# Antibody Fv edits against a conserved domain protein

The site on this target, known simply as a conserved domain protein, mixes opposite charges at close range. Acidic and basic side chains crowd along a helix and the following loop, beside a small hydrophobic patch. A binder that pairs with one charge risks approaching a like charge next door.

Target sequence: MQYNEIIKQLREDRDLTQEQIATILNCSQTAYSKYEKGLREISIQNLIKLAKFYNVSMDYITGLTSNPKPNYITKNKIDINNNFGKINIK

Starting Fv: VH: EVKLVESGGGLVKPGGSLKLSCAASGFSFNFYRISWVRQTADKRLEWVASIFFKDLISYSGSVKGRFTISRDIARNILYLQMSSLRSEDTAMYYCARRTVRPPFKVYWGQGTLVTVSA VL: DVVVTQTPLSLPVSLGDQASISCRSSQSVVEGDGTIRLEWYLQKPGQSPKLLIYKGSNRASGVPDRFSGSGSGTDFTLKISRVEAEDLGVYYCFQHLHPPSTFGGGTKLEIK

The predicted pose of the binder on its target:
């Protein structure tokens, strides 16, 4: 699923209008509508604003995962010098 | 399972105050718009107030300036602080969460009754 | 606030009849991308309201195909092709484009 479909789903799931999101991004409703339709690319800065506003990870809002939880580093940090095994961050 | 439980209703005099609570389980308020909806005895429905996160709050014109919606995200509790109560505020108060994608449900609590009477 | 007006307020019918309920909004409820932000709910006695129709014409999950919604702009109609006893109750239309969201006054569908 591409990011333009994901931002539409996030908005609709929360019963928000395109005008409300356009106000958050400081753009016109017409410009925002084009982002959702995939007719215009959203800036990374605006996509970050949306990820923070919806409280979802950048991986989720860009379509790299189906898990909406924000990424974070646990206290069990990844050892950069140890590349012999996989570490799963939950 | 999504569950919403309202509390705090009761009998109050005109001009008085009352604070309603809605305890939620099965979902986080972080991800959803949560609303107070009231129904009067004549079956009229009114979307009284809603909040998404701390940034998007709306009120019906009939309660603006008198009611305040808020929430405690850590405890997953929604509040409605009511003041300057009038007889026309008498109603069953529900908290509600909507979804606009399948399964297309609106989740309602059982309601809490507020009676404003002299 | 946007005013949503339903007619009729009471609609007596016989079982098997067609029923038609009108909803008029004081402002258009069509979003700039063409999305209709108008819904229909049914509240049966002793129950909370349940969603029937979303986006003007789409049936919610589990809603029989005898229910249909139509309209655009400010004028919307809910039709029930063959009324059954389980359809009795109060019907509401609901706009959620213009904050605050507003309900219509309700239409009671009841047996003659």
């Amino acid at each position: 699923m591409q990011y333009n479909e994901i931002i539409k789903q996030l908005r609709e799931d929360r019963d928000l209008t395109q005008e409300q999101i356009a106000t958050i991004l400081n753009c016109s409703q017409t410009a925002y509508s084009k982002y959702e339709k995939g007719l215009r690319e959203i800036s990374i800065q605006n996509l970050i604003k949306l990820a923070k506003f919806y409280n979802v990870s950048m991986d989720y809002i860009t379509g790299l995962t189906s898990n909406p939880k924000p990424n974070y580093i646990t206290k069990n940090k990844i050892d950069i010098n140890n590349n012999f095994g996989k570490i799963n961050i939950k | 399972e999504v569950k919403l439980v309202e509390s705090g209703g009761g009998l109050v005099k005109p001009g008085g105050s009352l604070k309603l609570s809605c305890a939620a389980s099965g979902f986080s308020f972080n991800f959803y718009r949560i609303s107070w909806v009231r129904q009067t005895a004549d079956k009229r429905l009114e979307w009284v107030a809603s909040i998404f996160f701390k940034d998007l709050i709306s009120y019906s014109g009939s309660v603006k300036g008198r009611f305040t919606i808020s929430r405690d995200i850590a405890r997953n509790i929604l509040y409605l602080q009511m003041s300057s109560l009038r007889s026309e505020d008498t109603a069953m108060y529900y908290c509600a969460r909507r979804t606009v994608r399948p399964p297309f449900k609106v989740y309602w609590g059982q309601g809490t009754l507020v009676t404003v009477s002299a | 606030d946007v005013v949503v007006t339903q007619t009729p307020l009471s609609l007596p019918v016989s079982l098997g009849d067609q029923a038609s309920i009108s909803c008029r909004s004081s402002q258009s409820v069509v979003e700039g991308d063409g999305t209709i932000r108008l819904e229909w709910y049914l509240q049966k006695p002793g129950q909370s309201p349940k969603l029937l129709i979303y986006k003007g014409s789409n049936r919610a999950s589990g809603v029989p195909d005898r229910f249909s919604g139509s309209g655009s702009g400010t004028d919307f109609t809910l039709k029930i092709s063959r009324v059954e006893a389980e359809d009795l109750g109060v019907y509401y239309c609901f706009q959620h484009l213009h904050p605050p969201s507003t309900f219509g006054g309700g239409t009671k569908l009841e047996i003659k």

All structures and binding effects described here are computed, and none has been measured. Binder residues carry H: or L: for the heavy or light chain, target residues have no prefix, and numbering is sequential along each chain. Each variant is compared with the baseline, the best design so far, which is initially the starting Fv.

## H:F52N/L:R37N

H:F52 rests against R14, L16 and F53. L:R37, though near the like charge of R11, forms a salt bridge with D15, hydrogen bonds to the L16 backbone and touches T17. The variant ranks far lower and yields no reliable pose. Two short amides probably cannot replace a ring and a long cation, but their effects cannot be separated here.

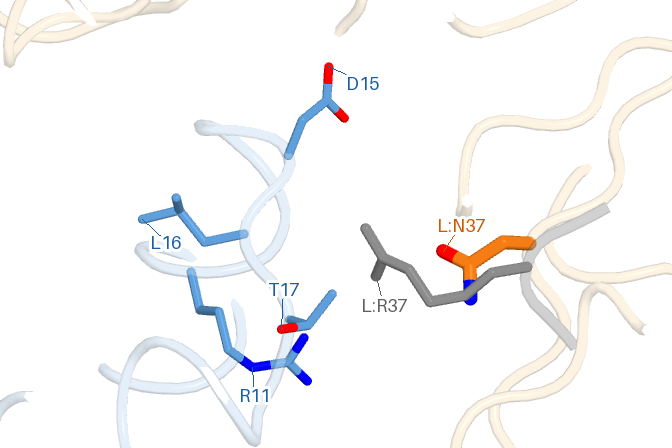
L:R37N beside R11, D15, L16 and T17, with the old side chain gray, the new one orange and target residues blue. Dashes in these pictures mark polar contacts in a single prediction; the text follows the consensus of the predictions, so the two can differ.

## L:L97Y

L:L97 lies against T17. With tyrosine, the ranking is essentially unchanged. The new residue hydrogen bonds to Q29 and the heavy chain gains polar contacts, but L:E31 and L:R37 lose touch with T17, and L:R37 loses its L16 bond. Gains and losses appear to cancel.

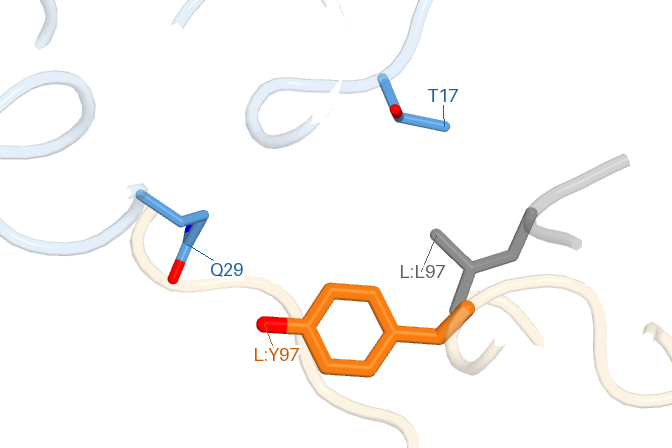
L:L97Y with T17 and Q29.

## H:F31S

H:F31 touches N55 and hydrogen bonds to R14 through its own backbone. The predicted effect is neutral. Serine only grazes R14, while H:R33 gains a salt bridge with D15, so the ring seems dispensable in this pose.

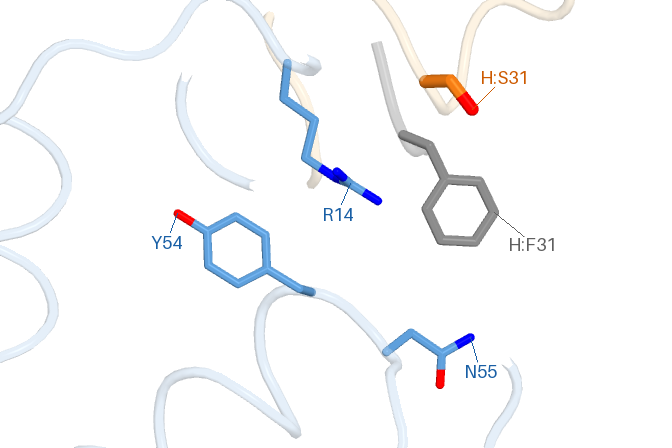
H:F31S with R14, Y54 and N55.

## H:V100H

H:V100 sits against E12. The variant ranks level with the baseline. Histidine reaches D13 as well as E12, and H:R33 again pairs with D15, but the extra contact brings no evident benefit.

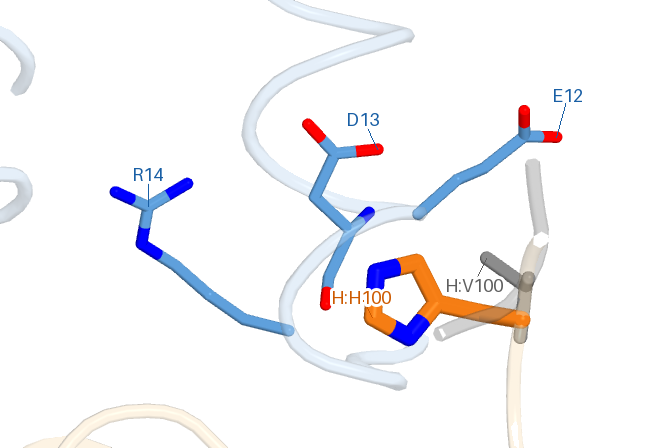
H:V100H with E12, D13 and R14.

## H:F31Y/L:L97Y

H:F31 contacts R14 and N55, and L:L97 contacts T17. Predicted binding stays about the same. Both tyrosines merely skim the target, H:Y31 at R14 and L:Y97 at T17, E19 and Q29, which suggests that neither finds a pocket to fill.

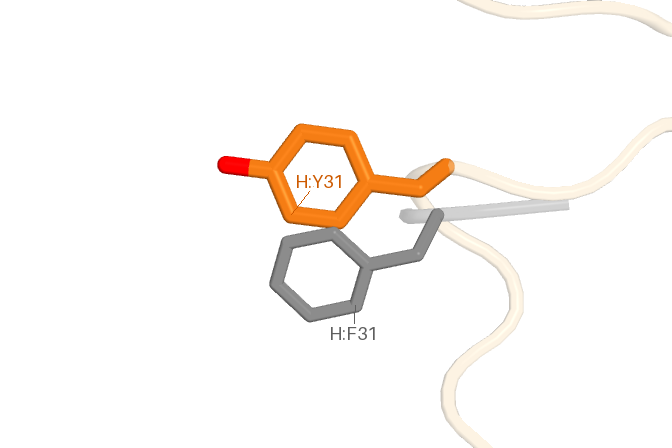
H:F31Y, with the old binder laid onto the new pose and no target residue close enough to draw.

## L:D33N

L:D33 forms a salt bridge with K8 and hydrogen bonds to Q18, but also lies near the acidic E36. Removing its charge leaves the ranking much as it was. Asparagine makes only faint contacts here, and relief from repulsion may offset the lost bonds.

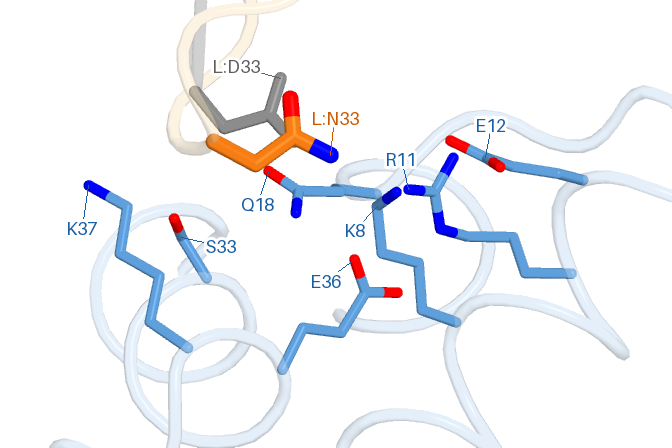
L:D33N among K8, R11, E12, Q18, E36 and K37.

## H:R33Y

H:R33 hydrogen bonds to the R14 backbone. The tyrosine variant is predicted to bind more weakly and cannot be placed with confidence. A flexible cation plausibly suits this spot, beside a backbone carbonyl and D15, better than a rigid, neutral ring.

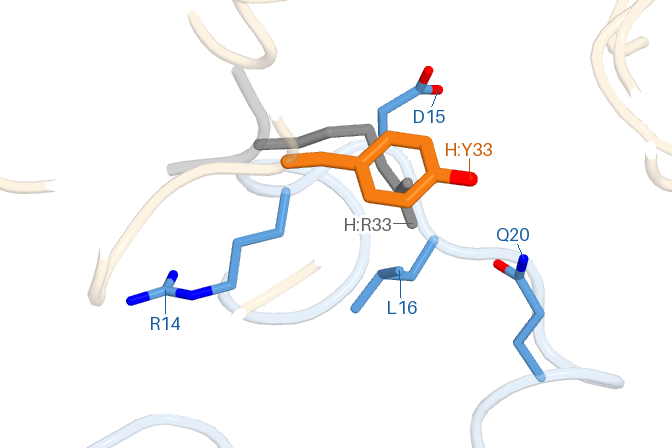
H:R33Y with R14, D15, L16 and Q20.

## H:F31L/H:L56R

H:F31 contacts R14 and N55, while H:L56 covers L16 and F53. The predicted effect is negative, and the pose is uncertain. Since position H:31 has tolerated serine and tyrosine, the charge placed on the hydrophobic patch is the likelier cause, though it is not tested alone.

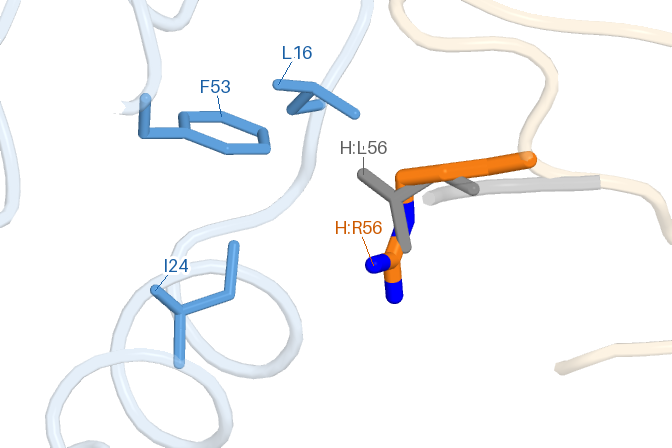
H:L56R with L16, I24 and F53.

## H:F53Y/H:P103L

Neither H:F53 nor H:P103 touches the target consistently. This variant ranks higher and becomes the baseline. H:Y53 just brushes the target's F53 and H:L103 makes no lasting contact, but H:R98 now presses against D15 and the H:V100 backbone hydrogen bonds to D13. Replacing proline may let CDR-H3 settle closer, although neither edit can be credited separately.

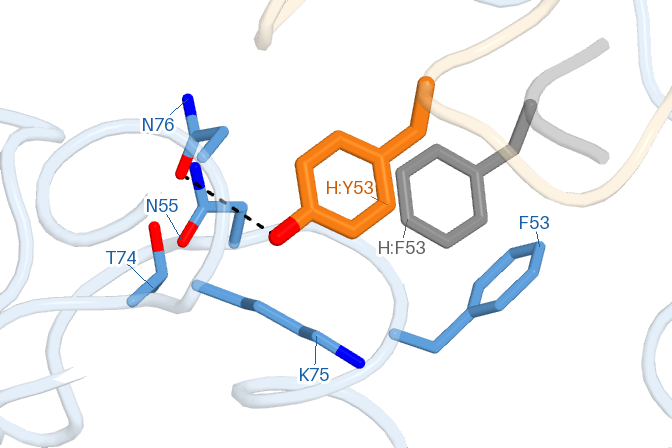
H:F53Y with F53, N55, T74, K75 and N76.

## L:R37T

L:R37 engages D15, the L16 backbone and T17, close to R11. With threonine alone, the Fv is predicted to bind much more weakly, and no dependable pose emerges. A short, neutral side chain probably cannot reach this loop, so the arginine seems worth its proximity to R11.

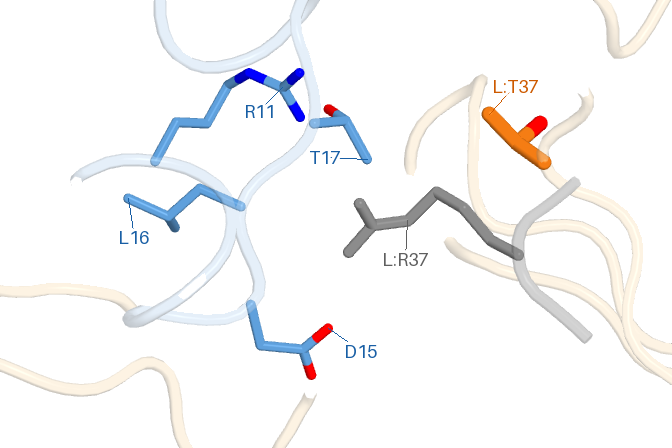
L:R37T with R11, D15, L16 and T17.

## L:R37Y/L:P99N

L:R37 holds the loop from D15 to T17, and L:P99 lightly touches Q20. The pair ranks lower. L:N99 still grazes Q20, while L:Y37 keeps the T17 contact and hydrogen bonds to R11. The bonds to D15 and L16 are gone, as is L:E31's salt bridge with R11, suggesting that bulk only partly replaces arginine.

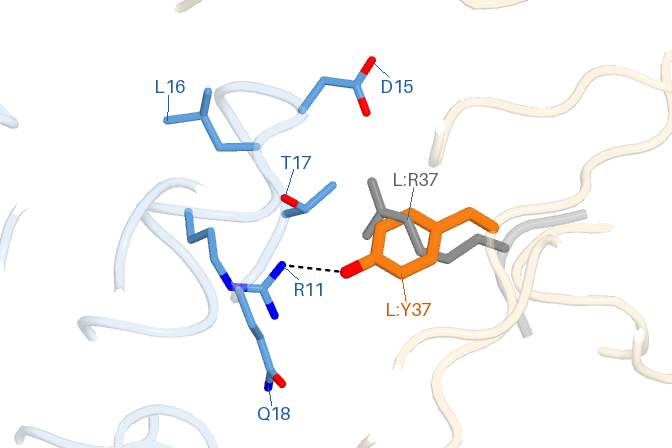
L:R37Y with R11, D15, L16, T17 and Q18.

## H:F52Y/H:F104L

In this baseline, H:F52 leans on R14 and F53, and H:F104 barely reaches E12. The variant is predicted to bind more tightly, and both edits are kept. H:Y52 retains the ring's contacts, adds L16 and hydrogen bonds to R14. H:L104 makes no stable contact, and H:V100 loses its hold on E12 and D13. The hydroxyl is a plausible contributor, but it is not isolated.

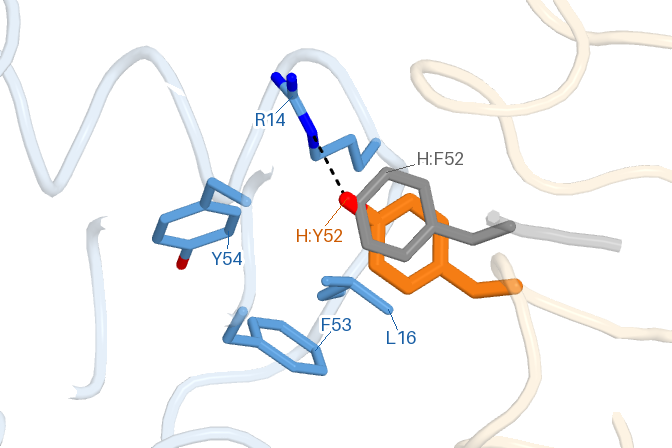
H:F52Y with R14, L16, F53 and Y54.

## H:R101V/L:G32S

H:R101 hydrogen bonds to Q9 and forms a salt bridge with D13, while L:G32 skims Q18 and Q29. Together the edits have a negative predicted effect. H:V101 still touches Q9 and D13, bonding to D13 through its backbone, and L:S32 hydrogen bonds to Q29. These neutral contacts may not repay the lost salt bridge, though losing glycine could also matter.

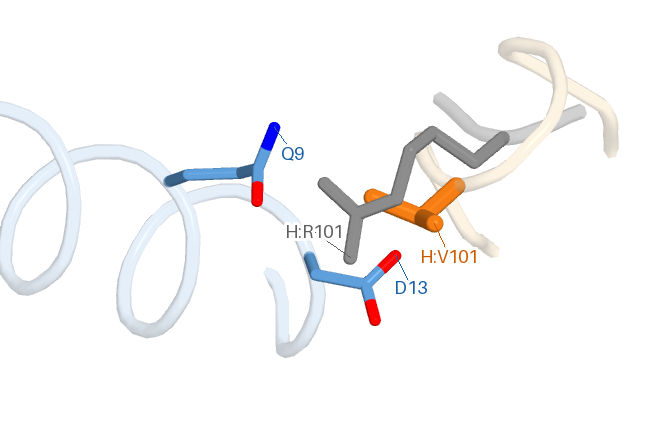
H:R101V with Q9 and D13.

## H:K54G

H:K54 has no consistent contact with the target. The glycine variant ranks higher and is carried forward. H:G54 hardly touches F53, but the pose shifts: H:F31 and H:Y53 settle against R14, and H:Y52 trades its packing with R14 and F53 for Q20. The benefit is probably indirect, with a smaller, more flexible residue letting CDR-H2 reseat.

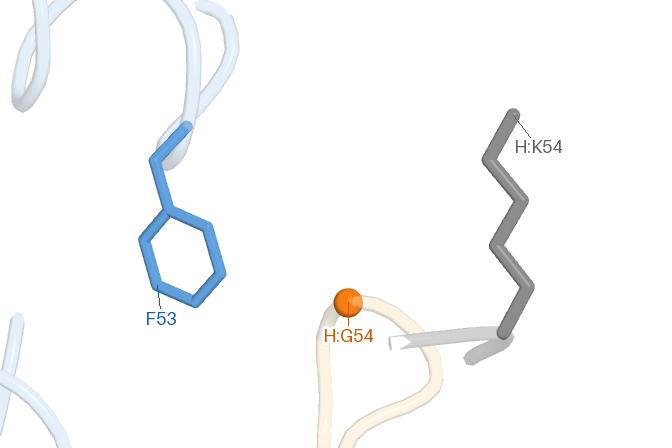
H:K54G near F53, with the old binder laid onto the new pose.

## H:F31D/L:E31Y

H:F31 now rests on R14. L:E31 forms a salt bridge with R11, touches T17 and Q18, and hydrogen bonds to the Q18 backbone. Predicted binding is far weaker. H:D31 makes no lasting contact, and L:Y31 keeps the Q18 interactions but not the salt bridge. L:D33 also loses K8, and L:R37 loses L16. Disruption of this light-chain network is a likely cause, though either edit may contribute.

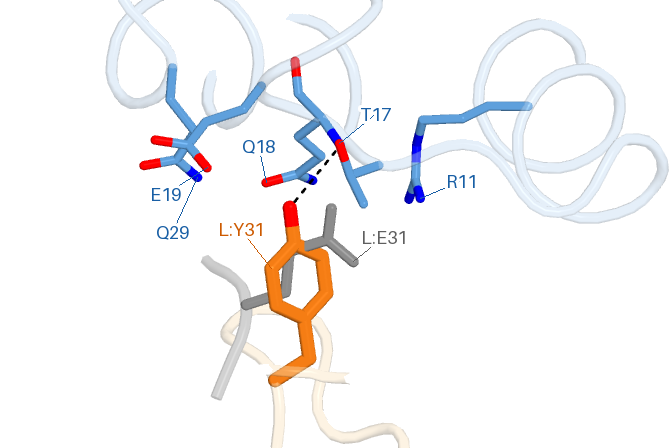
L:E31Y with R11, T17, Q18, E19 and Q29.

## H:Y53F/H:R101S

H:Y53 now nestles among R14, L16, F53 and Y54, hydrogen bonding to the backbones of F53 and Y54. H:R101 pairs with D13. The variant falls far lower in the ranking. In a shifted pose, H:F53 lies against N55 instead, and H:S101 offers D13 only a backbone hydrogen bond. Losing both the hydroxyl and the charge probably loosens two anchors at once.

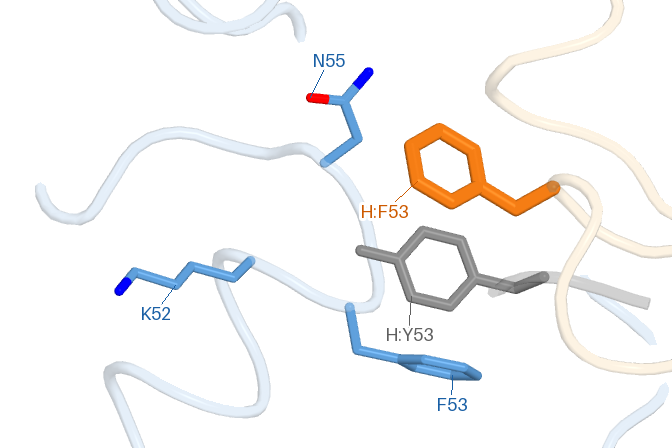
H:Y53F near K52, F53 and N55, with the old binder laid onto the new pose.

## H:F31Y/H:Y53H

H:F31 touches R14, and H:Y53 spans R14, L16, F53 and Y54. The Fv is predicted to bind more weakly with these edits. The pose moves, H:Y31 makes only glancing contacts, and H:H53 keeps just a hydrogen bond to the F53 backbone. The smaller ring may fill the patch poorly, but H:F31Y, tolerated in the earlier pose, could share the cost.

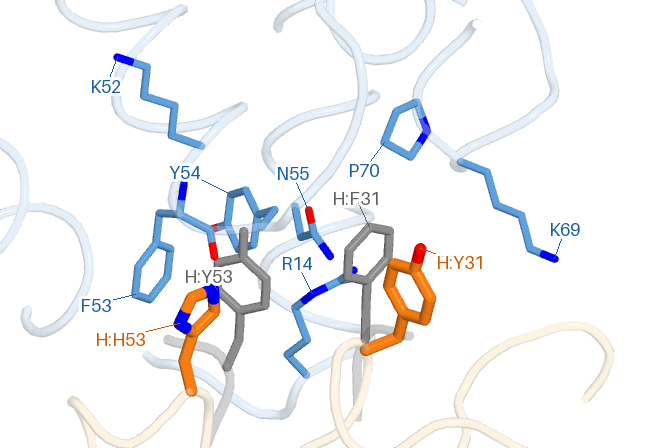
H:Y53H and H:F31Y near R14, F53, Y54 and N55, with the old binder laid onto the new pose.

## H:G54L/L:G32T

H:G54 grazes F53, and the L:G32 backbone hydrogen bonds to K37. The predicted effect is strongly negative. H:L54 does lie against F53, but the pose shifts, L:T32 loses the K37 bond and L:E31 packs less against Q18. One or both loops may need glycine's small size or backbone freedom.

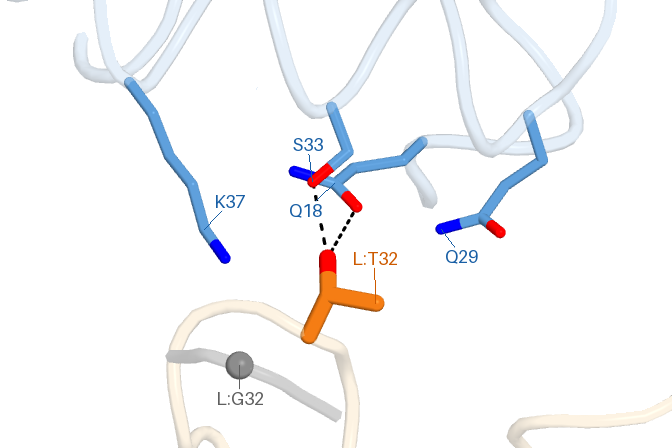
L:G32T with Q18, Q29, S33 and K37.

## The best design and what the target favors

The best design carries H:F52Y/H:F53Y/H:K54G/H:P103L/H:F104L. It ranks far higher than the starting Fv, and its predicted interface is moderately confident.

Final Fv: VH: EVKLVESGGGLVKPGGSLKLSCAASGFSFNFYRISWVRQTADKRLEWVASIYYGDLISYSGSVKGRFTISRDIARNILYLQMSSLRSEDTAMYYCARRTVRPLLKVYWGQGTLVTVSA VL: DVVVTQTPLSLPVSLGDQASISCRSSQSVVEGDGTIRLEWYLQKPGQSPKLLIYKGSNRASGVPDRFSGSGSGTDFTLKISRVEAEDLGVYYCFQHLHPPSTFGGGTKLEIK

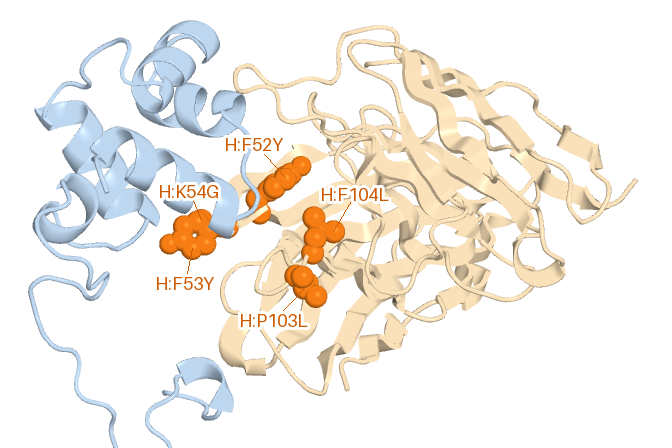
The whole final complex, with the target pale blue, the binder pale orange and side chains that differ from the start as orange spheres.

At the patch formed by R14, L16, F53 and Y54, the predictions favor tyrosines at H:52 and H:53, which combine a ring with a hydrogen-bonding group, and a hydrophobic residue at H:56. Glycine at H:54 appears to help this loop fit. Leucines at H:103 and H:104 accompany gains without steady contact, so their role is unresolved.

Along the charged stretch, the predictions favor arginines at H:33 and H:98 for D15, at H:101 for D13, and at L:37 for the L16 backbone and T17. They also favor an acid at L:31 facing R11, with glycine beside it at L:32. Positions H:31, H:100, L:33 and L:97 tolerate the single edits tried in the starting pose.

The clearest edits to avoid are shortening L:R37 and replacing H:R33 with tyrosine. Paired edits also argue, less directly, against neutralizing H:R101 or L:E31, replacing H:Y53, charging H:56, or adding side chains to the two glycines.